The starting design is a 64-residue minibinder whose three helices lie against strands and loops of its target, a flavin reductase family protein from Alphaproteobacteria.

Target: MSKSLNARAFREALGGFATGVTIITTRDEAGDPIGVTASSFNSVSLDPPLVLWSLAKDSRSLPAFRAKGEFAVHVLANGQEHLADTFARSGEDKFKGQEWHESATGVPLFELFVARFECRTAHEYDGGDHVILVGEVTEFEAQDLPPLIYQGGAYGQYRRLETKAEDLGEPPLTGPNS

Starting design: ESVYDRTMREAGVSAKKYLAISRKSLARLEANGGSPKAIATVRNTVEYLEKKVAANPDSDDDAQ

Computed backbone of the complex, before any changes:
């Protein structure tokens, strides 16, 4: 056991960083569709176009991600909390009742999202109790939908901050000291 | 309740919005040489939504 940090306090502190929510899909060698909900997605590079996410080393999905060497990242829209919950839990037939089609190489692709990135695995790095999977983006698509947010262990909504009226003699609005 | 209707209800997206999204996706698949199966799946989505919109053309709400 690693010494020292209060695990619950550490997890809570990590949850202070607001993220989007993703479902990341692949297909196993038996031909079964695979998907996992993740909040660890981030950008890496524009040239080459790289993204990353991490997956627990004990995930039952890890062999499929390794064997396929391809995956698709779906950034979820506001209102897709049920879809996120479905792919966050263990279980069979998670794809039953979902509308999806395949990429040219058989990776499941959902139809609604904020953004979708089709990736070829570029690197895998050790990350302690996780592996870090870096994907080179080969195709992407964006849709005009508001994002699903995750913060503090709970789903939330994105609210765009108001643009303050230009103050050519007006006091600033309340809120940030300005 | 169809899968399309559930999708619209859960995501809070109107039939007109979903149709616009799906048409763009279909056009992309056709232009990029998507597989016949993928094209057929997205075409089915478009066709369903076209009927949905035609049945309730004045509504921004999800049709029932």
């Amino acid at each position: 056991m690693s010494k020292s940090l209060n695990a619950r306090a550490f997890r809570e502190a990590l949850g202070g960083f607001a993220t989007g929510v993703t479902i990341i899909t692949t297909r196993d060698e038996a031909g079964d569709p695979i998907g996992v909900t993740a909040s660890s997605f981030n950008s890496v590079s524009l040239d080459p176009p790289l993204v990353l996410w991490s997956l627990a080393k004990d995930s039952r999905s890890l062999p499929a991600f390794r064997a396929k060497g391809e995956f698709a990242v779906h950034v979820l829209a506001n209102g897709q909390e049920h879809l996120a919950d479905t792919f966050a839990r263990s279980g069979e037939d998670k794809f039953k009742g979902q509308e999806w089609h395949e990429s040219a190489t058989g990776v499941p692709l959902f139809e609604l999202f904020v953004a979708r990135f089709e990736c070829r695995t570029a690197h895998e790095y050790d990350g302690g109790d996780h592996v870090i999977l870096v994907g080179e983006v080969t195709e992407f698509e964006a849709q005009d939908l508001p994002p699903l947010i995750y913060q503090g262990g709970a789903y939330g909504q994105y609210r765009r901050l108001e643009t303050k009226a230009e103050d050519l003699g007006e006091p600033p609005l309340t809120g940030p000291n300005s | 309740e169809s899968v399309y209707d559930r999708t619209m209800r859960e995501a809070g997206v109107s039939a007109k919005k979903y149709l616009a999204i799906s048409r763009k996706s279909l056009a992309r698949l056709e232009a990029n040489g998507g597989s016949p199966k993928a094209i057929a799946t997205v075409r089915n989505t478009v066709e369903y939504l076209e009927k949905k919109v035609a049945a309730n053309p004045d509504s921004d709400d999800d049709a029932q």

The binder's first helix rests near the target's Q98, E99, H82 and L112. The second runs along the target's E141 to L145, and the third meets the target's H101, E102 and E111. All structures and binding outcomes here are computed predictions, not measurements. Mutations always refer to the binder, and each mutant is made from the current lead, the best design up to that point.

## S25N and L29A

Should we expect S25N with L29A to change binding to the target? Yes, predicted binding is far worse, and the starting design remains the current lead. In the binder's second helix, S25 hydrogen-bonds to the target's E141, while L29 only grazes the target's H101. The mutant has no reliable modelled placement, so its contacts cannot tell us which mutation matters.

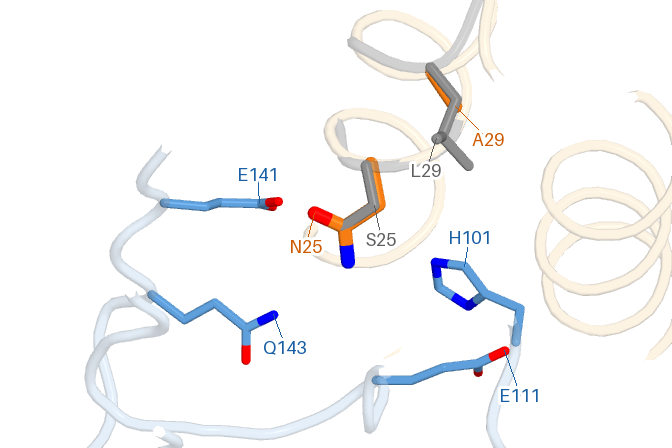
S25N and L29A, laid onto the earlier design's pose near target H101 and E141, with old side chains gray, new ones orange and target residues blue. Each close-up shows one of several predicted models, with close polar atoms joined by dashes; the text follows the consensus of the predictions, so the two can differ.

## E10Q and S25R

Does pairing E10Q with S25R improve binding, or is it a liability? It is a predicted liability. In the first helix, Q10 gives up E10's contact with the target's H82. R25 forms salt bridges with the target's E111 and E141 but comes close to the target's positive R116. The third helix loses contacts with the target's H101, suggesting that the new interactions come at the cost of fit elsewhere.

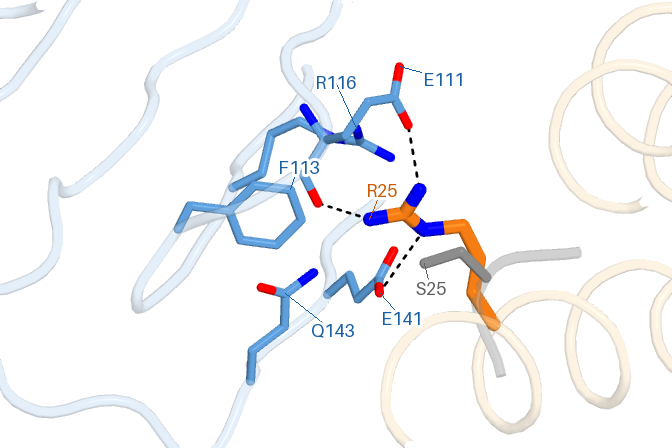
S25R with target E111, R116 and E141.

## S25A

After S25A, does the binder bind more or less avidly? Less avidly, the prediction suggests. Alanine lacks the hydroxyl that bonds to the target's E141, and first-helix contacts with the target's Q98 and H82 also fade. Since asparagine and arginine appear in poorer mutants too, this spot probably suits a small hydrogen-bond donor.

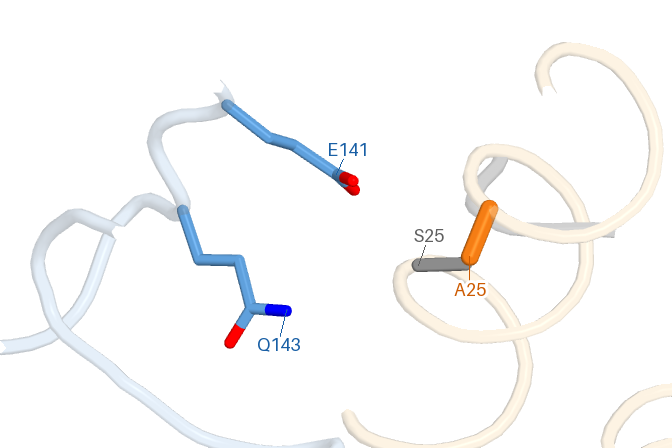
S25A with target E141 and Q143.

## I21M and K37Q

Do I21M and K37Q leave affinity intact? No, predicted affinity drops sharply. The second helix's I21 nestles against the target's L112, Q143 and L145, and the third helix's K37 pairs with the target's E102. No dependable pose emerges for the mutant. Trading a branched side chain for a flexible one could hurt, as could removing the charge.

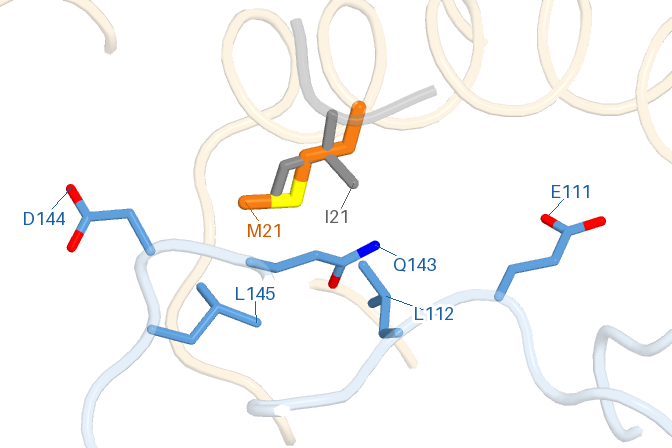
I21M with target L112, Q143 and L145.

## Y4E

Is the Y4E mutant better, worse or tied? Worse, as modelled. The first helix's Y4 lies against the target's E99, and glutamate puts a negative charge beside that acid. Repulsion is a plausible cause, and the binder's T45 also loses its hold on the target's E111.

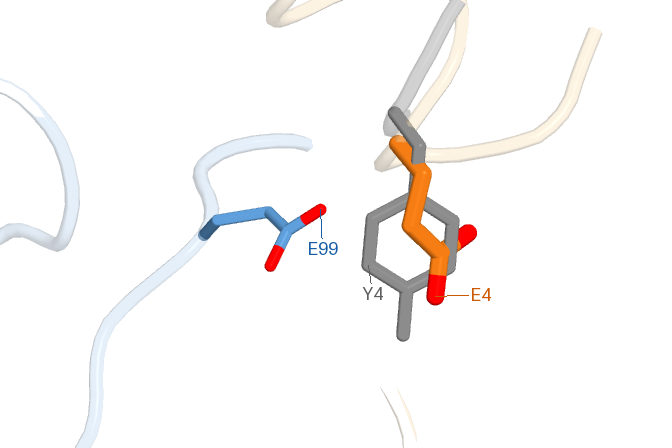
Y4E with target E99.

## E10L and K17Y

Would E10L with K17Y preserve binding or change it? The prediction is a large change for the worse. The binder's E10 touches the target's H82, while K17, in the second helix, bonds to both the backbone and the carboxylate of the target's D144. Tyrosine cannot supply that salt bridge, but with two mutations and no trustworthy pose, the cause stays uncertain.

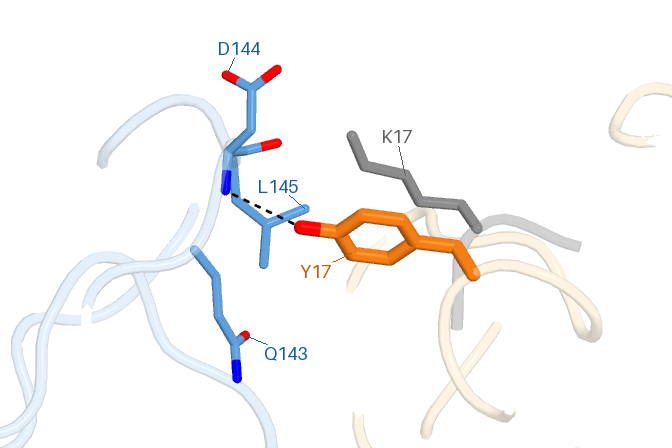
K17Y with target Q143, D144 and L145.

## V3I and R28M

Are V3I and R28M together a help or a liability? A liability, by prediction. The first helix's I3 keeps valine's contacts and also reaches the target's G97. The second helix's M28 still leans on the target's E141 but lacks arginine's salt bridge. The missing charge pair may outweigh the added contact, though neither mutation is tested alone.

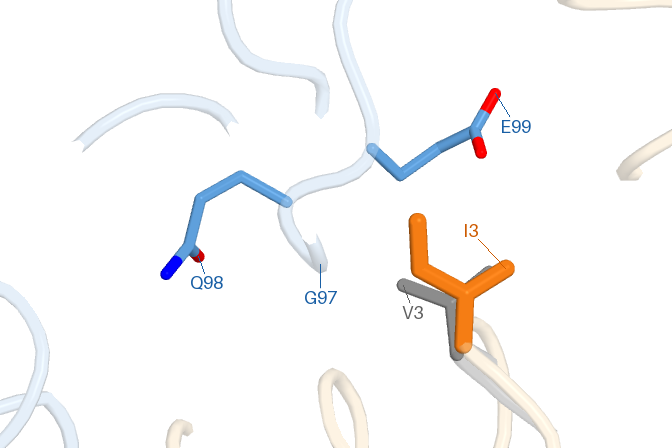
V3I with target G97, Q98 and E99.

## T45K

With T45K, is the target held more or less avidly? More avidly, in the prediction, and this mutant becomes the current lead. In the third helix, threonine's hydrogen bond to the target's E111 gives way to a lysine salt bridge. The binder's Y18 also gains a hydrogen bond to the target's E99. A positive charge seems to suit this acidic patch, even though contacts with the target's Q98, H82 and L112 are lost elsewhere.

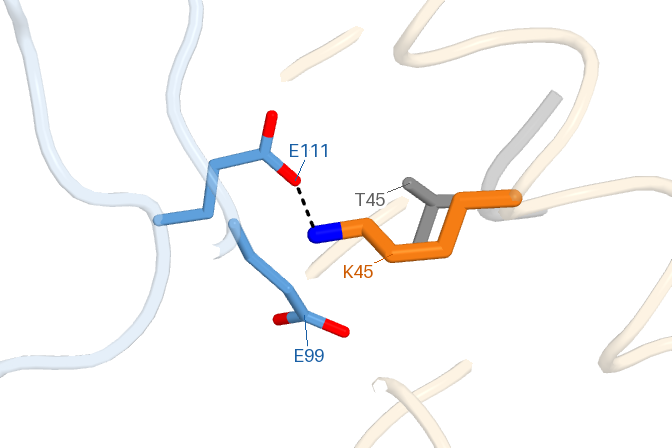
T45K with target E99 and E111.

## Y18I and K45T

Does affinity hold up under Y18I and K45T? No, computed affinity falls steeply, and no convincing pose remains. The second helix's Y18 bonds to the target's E99 and rests on the target's L112, while K45 pairs with the target's E111. Undoing T45K leaves the starting design plus Y18I. Because the starting design does find a pose, this points to a need for tyrosine's reach or hydroxyl.

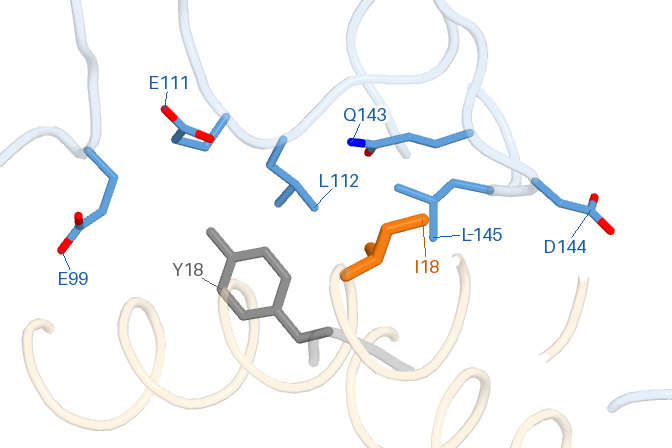
Y18I with target E99, E111 and L112.

## V13F

How would you tag V13F: better, worse or a tie? Worse, in predicted binding. From the loop after the first helix, V13 merely brushes the target's L145. Phenylalanine settles against both that leucine and the target's L112, but the binder's K17 loses its salt bridge to the target's D144. The bulky ring may disturb that nearby pairing.

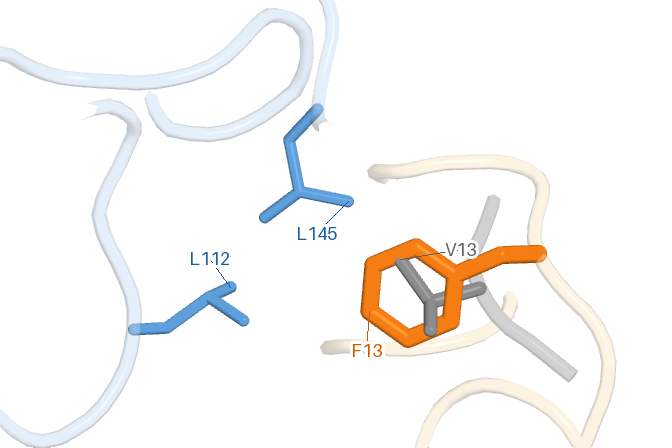
V13F with target L112 and L145.

## V13I and N32R

Should V13I with N32R leave binding as it is? No, predicted binding changes for the better, and both mutations join the current lead. I13 makes only glancing contact with the target's L112 and L145. In the second helix, N32 scarcely reaches the target's E139, whereas R32 lies along it and forms a salt bridge with the target's E118, despite the target's R116 nearby. That charge pair is a plausible contributor, but the credit cannot be divided.

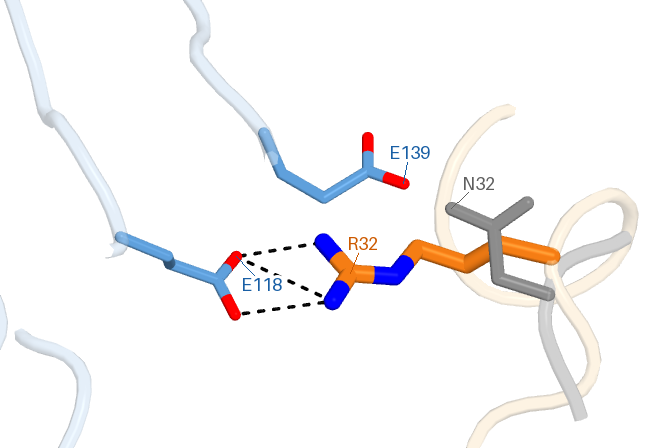
N32R with target E118 and E139.

## T7A and Y18F

Does combining T7A and Y18F help or hinder binding? It is predicted to hinder it greatly. In the current lead, the first helix's T7 and the second helix's Y18 both hydrogen-bond to the target's E99. The mutations remove both hydroxyls. F18 still contacts the target's L112, while A7 hardly does, so nonpolar contact alone seems a poor substitute.

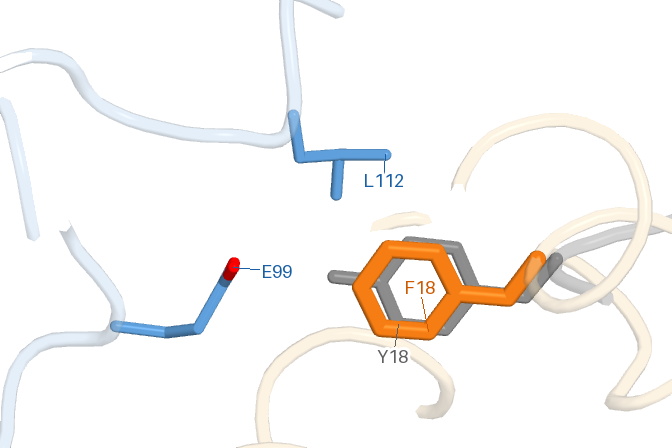
Y18F with target E99 and L112.

## Y18F and K45Y

After Y18F and K45Y, is binding more or less avid? Much less avid, as computed. F18 again cannot bond to the target's E99, and the binder's T7 loses its bond there too. K45, which in the current lead pairs with the target's E99 and E111, becomes a tyrosine that touches both without balancing their charge. Y18F is never tested alone, but these mutants suggest that the acids need polar partners.

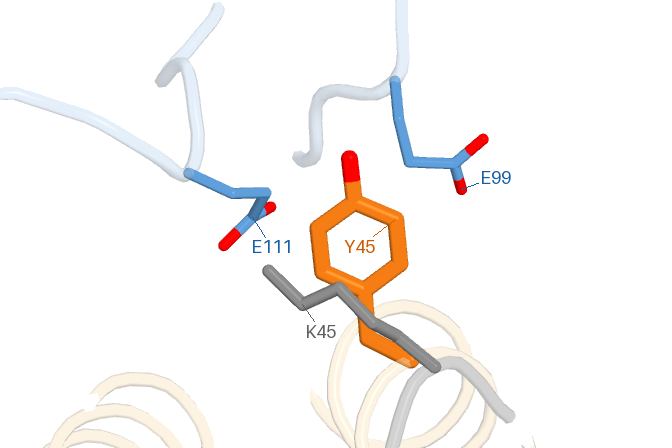
K45Y with target E99 and E111.

## Y4K and S35K

Do Y4K and S35K leave affinity unchanged? No, predicted affinity rises, and both are carried into the current lead. K4 only skims the target's E99, yet avoids the like-charge pairing seen with Y4E. In the loop before the third helix, S35 has no lasting target contact, whereas K35 forms a salt bridge with the target's E102 and a hydrogen bond to the backbone of the target's A104. These may outweigh K45's lost pairing with the target's E99, though neither mutation is isolated.

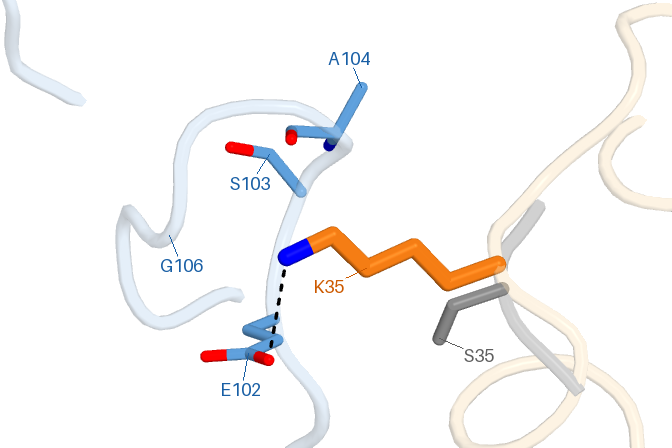
S35K with target E102 and A104.

## R6K

Where does R6K land: better, worse or tied? Roughly tied in predicted binding, so the current lead keeps its arginine. The first helix's R6 hydrogen-bonds to the backbone of the target's G97, while lysine just grazes the target's H82. That bond appears dispensable, at least when the positive charge stays.

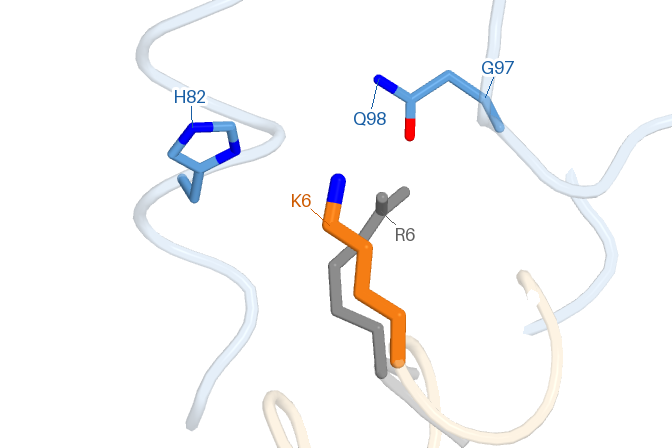
R6K with target H82, G97 and Q98.

## What the predictions favor

The best design overall carries Y4K, V13I, N32R, S35K and T45K. It is predicted to bind far better than the starting design, with a confidently modelled interface.

Final design: ESVKDRTMREAGISAKKYLAISRKSLARLEARGGKPKAIATVRNKVEYLEKKVAANPDSDDDAQ

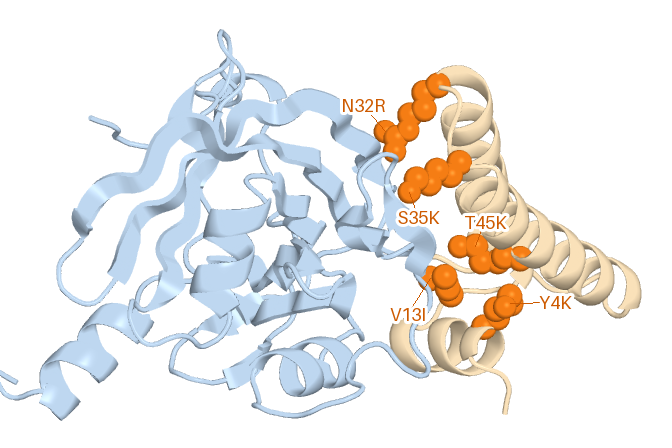
The whole final complex, with the target pale blue, the binder pale orange and side chains that differ from the start as orange spheres.

The predictions favor long, positive side chains facing this acidic surface. The binder's K17 meets the target's D144, R28 the target's E139 and E141, R32 the target's E118 and E139, K35 the target's E102, and K45 the target's E111. Of these, only K45 is tested alone.

They also favor hydroxyls: the binder's T7 and Y18 for the target's E99, and the small S25 for the target's E141. Close packing completes the interface, with the binder's Y18 on the target's L112, I21 on the target's Q143 and L145, and A38, T41 and V42 around the target's H101. Binder position 6 tolerates either arginine or lysine.

The modelled results argue against an acid at binder position 4, a bulky ring at 13, and removing the hydroxyls or charges that partner the target's acids. Positive charge needs careful placement too, since the mutant with arginine at binder position 25 fares worse despite its salt bridges.